The target is General stress protein 26 from Flavobacteriaceae.

Target sequence: MYNDEILSRDEKINKIRGIVRDNPICMMATNLVKIPFSAYPMTTLDLVDKGDLIFFTSKKATPFNEIEKDNRVQLLYANDDKKEYLNVFAHATHIFDNLLLDKLWTPIMNRWFDGKNDPDLVILSVSIVHANYWISEDSDSGESGFINLQNYGDVDYKVDQ

Starting minibinder: IAAFLDSGESPDQQAAAFFLLALQVAVLRGAPKSLIRSKAERLRRAVDADPKLLGDDERREIEEILEEYS

Here is the predicted structure of the unmutated complex.
Amino acid sequence: MYNDEILSRDEKINKIRGIVRDNPICMMATNLVKIPFSAYPMTTLDLVDKGDLIFFTSKKATPFNEIEKDNRVQLLYANDDKKEYLNVFAHATHIFDNLLLDKLWTPIMNRWFDGKNDPDLVILSVSIVHANYWISEDSDSGESGFINLQNYGDVDYKVDQ
Amino acid sequence: IAAFLDSGESPDQQAAAFFLLALQVAVLRGAPKSLIRSKAERLRRAVDADPKLLGDDERREIEEILEEYS
Repeated sequence: MYNDEILSRDEKINKIRGIVRDNPICMMATNLVKIPFSAYPMTTLDLVDKGDLIFFTSKKATPFNEIEKDNRVQLLYANDDKKEYLNVFAHATHIFDNLLLDKLWTPIMNRWFDGKNDPDLVILSVSIVHANYWISEDSDSGESGFINLQNYGDVDYKVDQ
Repeated sequence: IAAFLDSGESPDQQAAAFFLLALQVAVLRGAPKSLIRSKAERLRRAVDADPKLLGDDERREIEEILEEYS
């Protein structure tokens, strides 16, 4: 069954939020047209209400230029402890947002930045296009599916449910 | 924040800081208590084996999390 046709947008986002909440570390692949592509471990700081995944990174880091050239990214979350897996295709954008910066800043980040005002600090906002997930439960049941968020705001044929 | 961001510290120190950040996020976002405790216990064991990985304040934070989520 095609989970995209059953779930509302909020239900889709909440499915992703649960997996990311349980394990915020992903591998983020960039420069997807290149073989081999680049991939980096990244900590997801938040999934905001509109459905974007939020990261802090540096203008000096290699992924910055790769994302500026091609904003397509793949995010891979794997949680062997809870047997939850998530594969996200998305568009990444470097943004400025003082409210998000203040909300998400933690002092351990001083290991990488010269405070919140470090000129190299940038927010990476990741707008989800679609995702696949796998959740295994202890009772021999499991769930997997496909989530499409790109067609949010499409024609109203889905509203007659 | 990515593990590839270089703090100038040893690789093991950078990894410990990366995992502490992930633990802080898990707490902030309300991850299941058993997952928070398991991640904090793993990090404490690593720091106990190599005390230079994190500073005193950071080690105290791990113990506070373990106490709260025991």

All structures and changes in binding described here are computed predictions, not measurements.

## Variant 1: A31Y, L35E

With A31Y and L35E, predicted binding is much weaker. In the parent, here the starting design, loop residue Ala31 rests against target Arg21, and Leu35 in helix 2 against target Asp22. The variant cannot be placed reliably, so crowding by tyrosine and repulsion between glutamate and Asp22 are only possibilities.

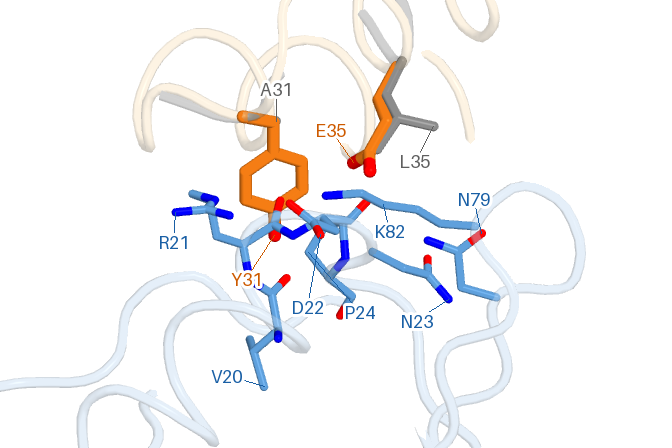
A31Y and L35E overlaid on the parent's pose near target Arg21 and Asp22, with old side chains gray, new ones orange and target residues blue. These views use one predicted model apiece and draw its polar contacts as dashes; a bond that most other predictions lack is treated as absent in the text.

## Variant 2: F18Y, R42S

F18Y and R42S are predicted to weaken binding. Phe18 in binder helix 1 packs against target Ile25, Pro41 and Met42, whereas tyrosine only grazes the target, perhaps because its hydroxyl suits this nonpolar patch poorly. In helix 2, Ser42 gives up the salt bridge to target Asp81.

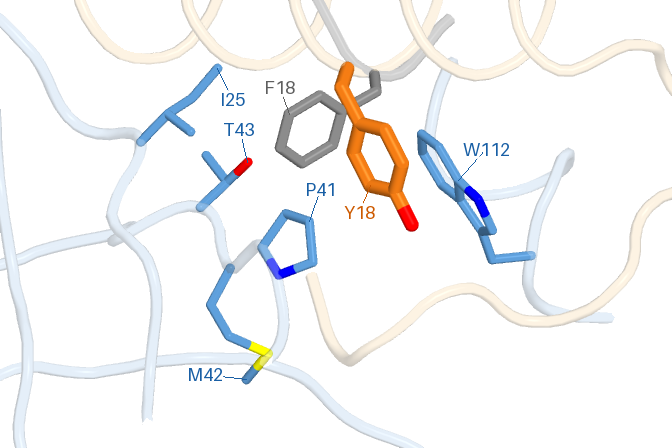
F18Y beside target Ile25, Pro41 and Met42.

## Variant 3: L21K, G30E

Together, L21K and G30E are predicted to impair binding severely. The parent's Leu21, in helix 1, lies against target Thr43 and Ile108, while its loop residue Gly30 brushes target Arg21. No dependable pose emerges for the variant. Burying a charge in place of leucine is a plausible cause.

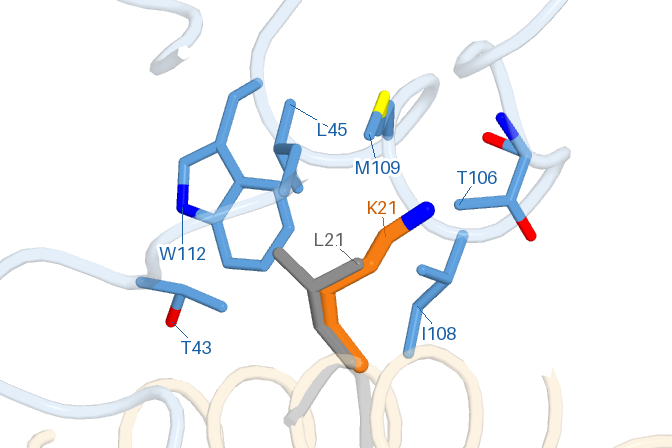
L21K overlaid on the parent's pose near target Thr43 and Ile108.

## Variant 4: A17E, E58R

A17E with E58R makes predicted binding far weaker. In binder helix 1, Glu17 gains a salt bridge to target Arg111 but loses alanine's contact with target Ile108. In helix 3, Arg58 trades a bridge to Arg111 for packing against Ile108. The relocated bridge may not repay the cost of putting charge beside target Trp112.

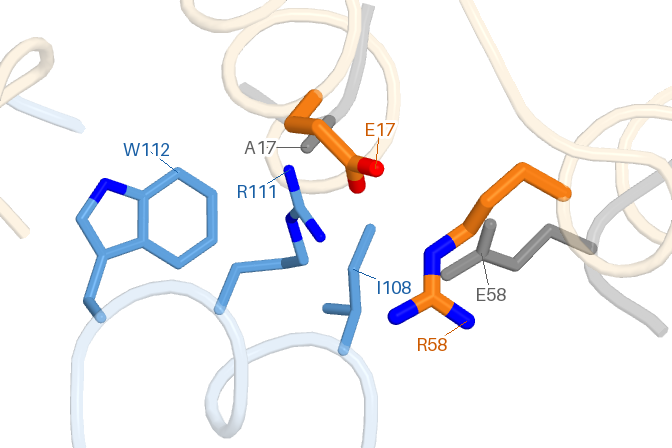
A17E and E58R with target Ile108, Arg111 and Trp112.

## Variant 5: F19L, K39E

Predicted binding is weaker with F19L and K39E. Leu19 in helix 1 loses most of phenylalanine's contact with target Ile25. In helix 2, a lysine skimming target Asp22 becomes an acid near target Asp81, which probably repels it. Binder Arg42 also loses its bridge to Asp81.

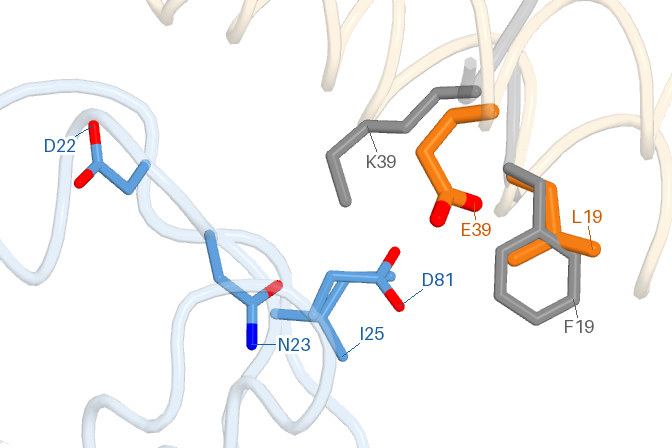
F19L and K39E near target Asp22, Ile25 and Asp81.

## Variant 6: L35K, G55A

L35K and G55A are predicted to impair binding. Binder residue 35 leaves target Asp22 for target Lys82, a potentially unfavorable pairing of lysines, and binder Pro32 also loses Asp22. Loop position 55 hardly reaches target Arg111 with either residue.

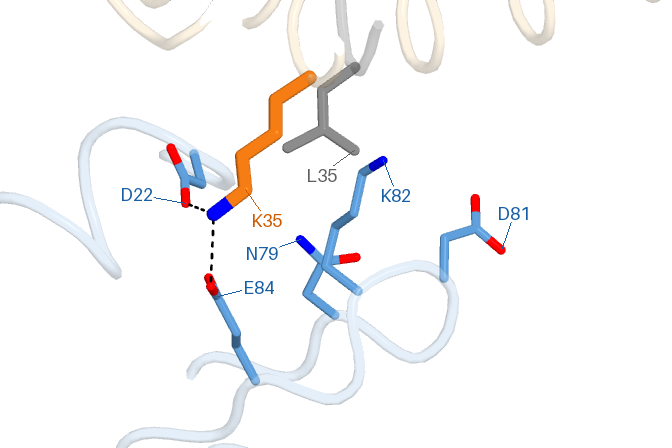
L35K with target Asp22, Asp81 and Lys82.

## Variant 7: A3G, A26S

A3G and A26S leave predicted binding essentially unchanged, and the parent is kept. In the binder's N-terminal loop, Gly3 loses alanine's packing and backbone hydrogen bond with target Pro41. Ser26 in helix 1 stays peripheral. A new hydrogen bond from binder Lys39 to the backbone of target Asp22 may compensate.

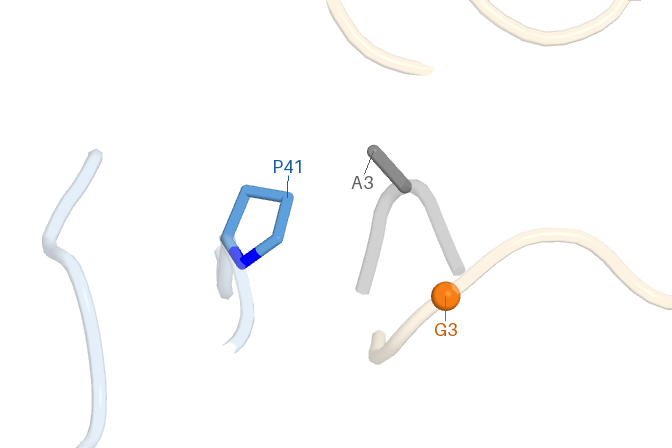
A3G next to target Pro41.

## Variant 8: A2G, A26S

A2G and A26S are predicted to strengthen binding, and this variant becomes the parent. Gly2 exchanges alanine's packing against target Met42 for glancing contacts, Ser26 just reaches target Pro24, and binder Lys39 again bonds to target Asp22. Glycine may let the N-terminal loop settle more easily, but the contacts do not clearly explain the gain, and neither mutation is tested alone.

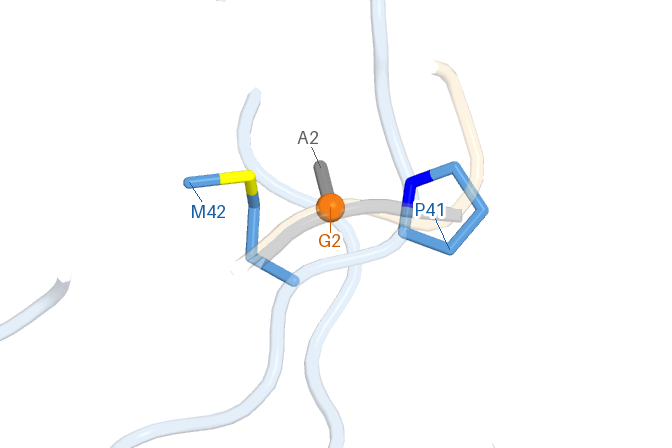
A2G beside target Pro41 and Met42.

## Variant 9: A3S, L5S

With A3S and L5S, predicted binding weakens. Ser3 loses the backbone bond to target Pro41. Binder Leu5 packs against target Trp112 and Phe113 and bonds to Trp112 through its backbone, whereas Ser5 holds no lasting contact. Neighboring Phe4 also loses packing, suggesting that the loop loosens.

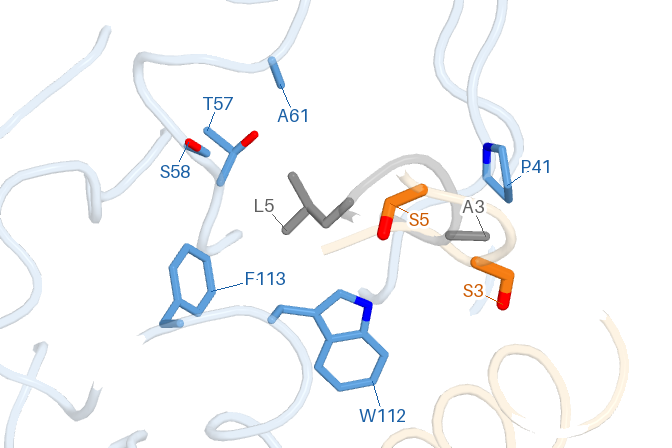
A3S and L5S with target Pro41, Trp112 and Phe113.

## Variant 10: F4I, V25I

The pair F4I and V25I is predicted to weaken binding. Binder Ile4 keeps target Tyr40, Ala61 and Pro63 but misses Met42. In helix 1, the new isoleucine meets target Pro24 and Leu45 just as valine does. These small differences leave the cause unclear.

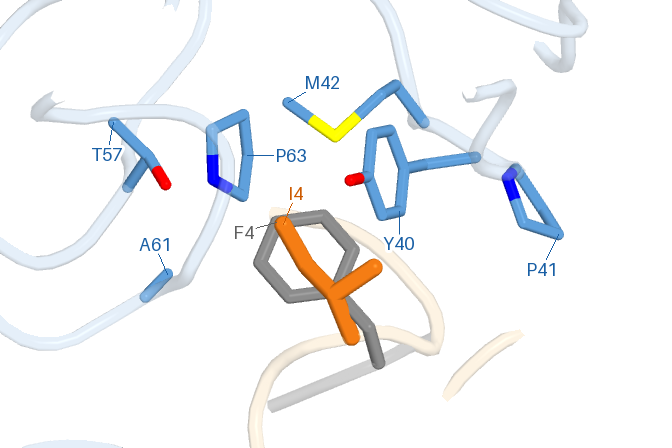
F4I among target Tyr40, Met42, Ala61 and Pro63.

## Variant 11: L5Q, A17M

Predicted binding is much weaker after L5Q and A17M. Gln5 loses target Phe113 and the backbone bond to target Trp112, and binder Ala3 and Phe4 shed contacts too. Met17 keeps alanine's target partners, Ile108, Arg111 and Trp112, so its extra bulk may crowd an already filled site.

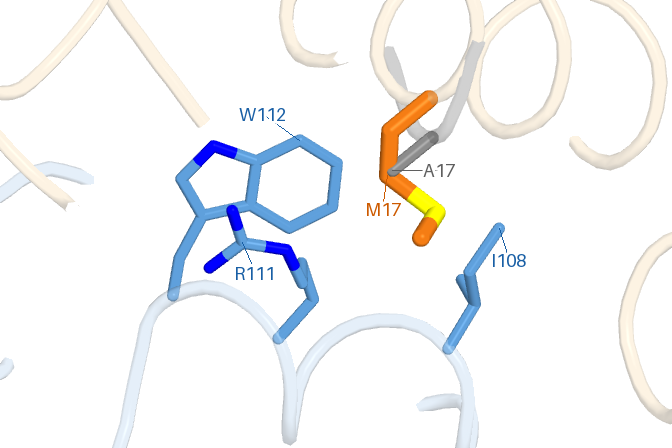
A17M against target Ile108, Arg111 and Trp112.

## Variant 12: I1V, K39R

I1V and K39R are predicted to improve binding, and both carry into the new parent. Val1 keeps isoleucine's backbone bonds to target Thr43 and Phe56 and its packing against Phe56, Met109 and Trp112, though not Phe113. Arg39 retains the bond to target Asp22, and binder Arg29 gains one to the backbone of target Leu45. The benefit may come from a subtle reseating of the binder.

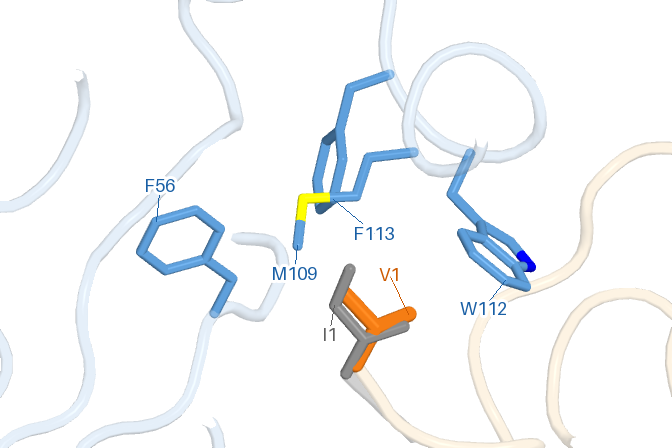
I1V among target Phe56, Met109, Trp112 and Phe113.

## Variant 13: F4D, R29K

Predicted binding holds roughly steady with F4D and R29K, and neither is adopted. Asp4 still meets target Tyr40 and Pro63 but loses Met42 and Ala61. Lys29 in helix 1 keeps the salt bridge to target Asp46, loses the Leu45 bond and no longer approaches target Lys103. Reduced repulsion may offset the losses.

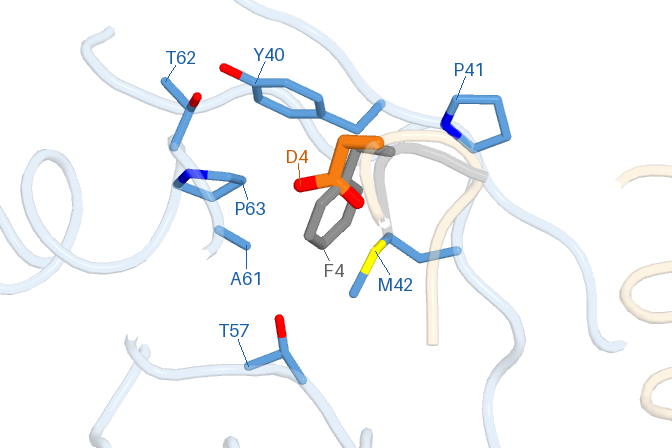
F4D near target Tyr40, Met42 and Pro63.

## Variant 14: F18M, Q24L

F18M plus Q24L is predicted to impair binding. Met18 reaches target Ile25 and Pro41 but not Met42, and binder Ala3 lets go of Pro41, so a flexible chain may replace the ring poorly. Leu24 in helix 1 cannot make glutamine's hydrogen bond to target Thr106.

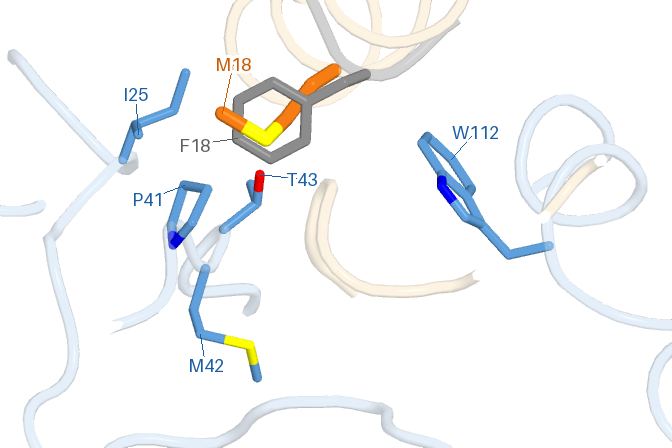
F18M with target Ile25, Pro41 and Met42.

## Variant 15: E9K, L20N

E9K and L20N give weaker predicted binding. Reversing the charge at binder loop position 9 removes a salt bridge to target Arg111 and may add repulsion. Asn20 in helix 1 engages target Ile108 more than leucine does, while binder Phe4 loses most of its packing.

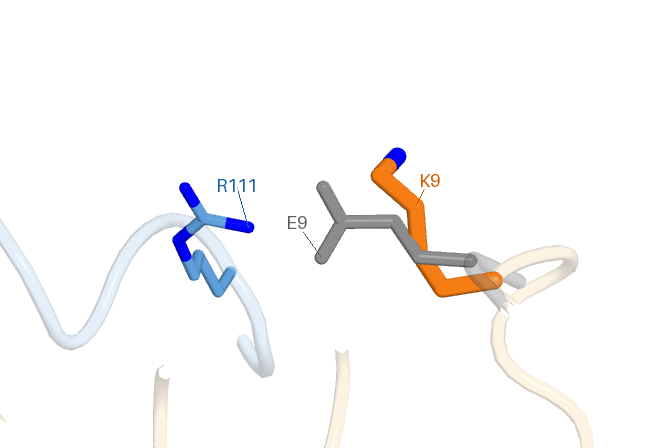
E9K beside target Arg111.

## Variant 16: E9W, A22H

Combining E9W and A22H is predicted to weaken binding. Trp9 lies against target Arg111 without the salt bridge. In helix 1, His22 keeps alanine's contact with target Ile25 and adds Pro24 and a hydrogen bond to Asn23. However, binder Val1 and Ala3 lose backbone bonds to target Thr43 and Pro41, perhaps because histidine shifts the binder.

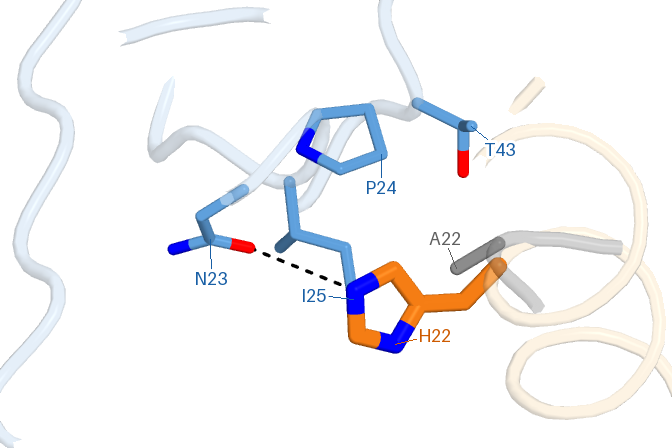
A22H near target Asn23, Pro24 and Ile25.

## Variant 17: D6E, F18W

With D6E and F18W, predicted binding is far weaker. Binder loop residue 6 loses only a faint contact with target Trp112. Trp18 gains a hydrogen bond to target Thr43 but loses Met42, suggesting that the larger ring fits this patch poorly.

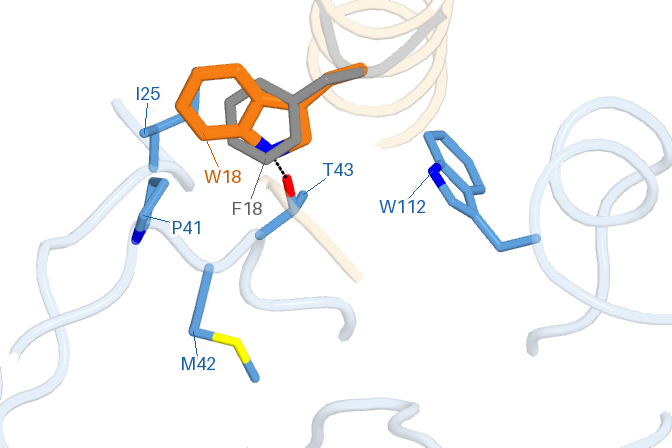
F18W among target Ile25, Pro41, Met42 and Thr43.

## Variant 18: A3K, Q13F

A3K and Q13F are predicted to impair binding. Lys3 swaps target Pro41 for a backbone bond to target Trp112, and Phe13 in helix 1 packs against target Arg111, which glutamine only brushes. Binder Val1 loses its backbone bonds to target Thr43 and Phe56, which probably outweighs the added packing.

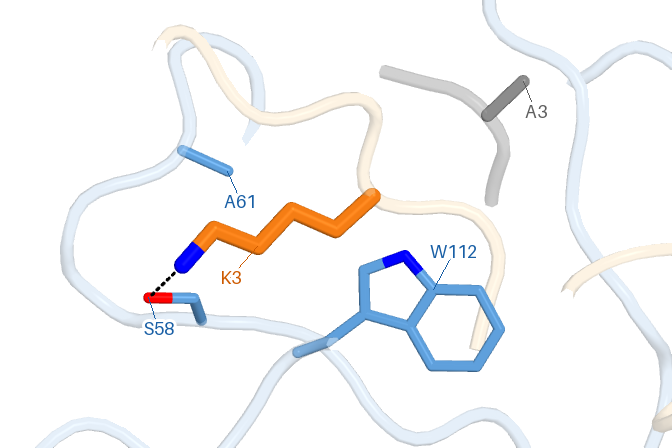
A3K near target Ser58, Ala61 and Trp112, with the parent overlaid on the variant's pose.

## Final design

The best design is variant 12, carrying I1V, A2G, A26S and K39R. Its predicted binding is much stronger than the starting design's, and its interface is modelled with confidence.

Final sequence: VGAFLDSGESPDQQAAAFFLLALQVSVLRGAPKSLIRSRAERLRRAVDADPKLLGDDERREIEEILEEYS

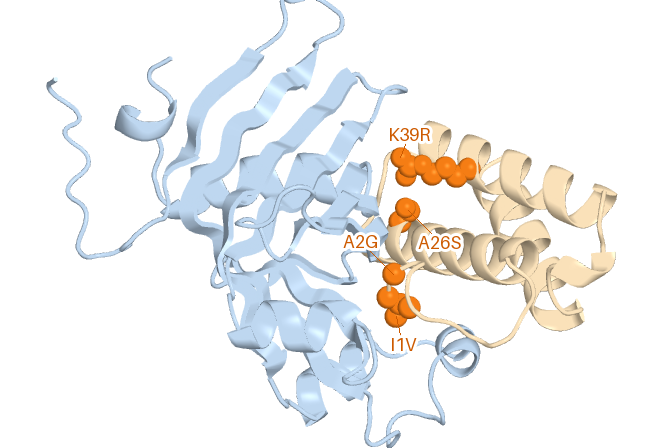
The final complex, with the target pale blue, the binder pale orange and side chains that differ from the start as orange spheres.

## What the target wants

Because the mutations come in pairs, these preferences are inferences. The predictions favor an N-terminal loop whose backbone bonds to target Pro41, Thr43 and Phe56, with valine at 1, glycine at 2, a small residue at 3, and leucine at 5 against target Trp112 and Phe113. Position 4 may not need a ring.

In helix 1, they favor phenylalanine at 18 and 19 against target Ile25, leucine at 21 against target Ile108, alanine at 17 and 22, and glutamine at 24 for target Thr106. Around this core, they favor acids at 9 and 58 for target Arg111, uncharged leucine at 35, and basic residues at 29, 39 and 42 for target Asp46, Asp22 and Asp81, respectively.

They disfavor charge in the nonpolar core, extra bulk at 17, 18 or 22, like charges facing each other, and new contacts gained at the expense of the N-terminal backbone bonds.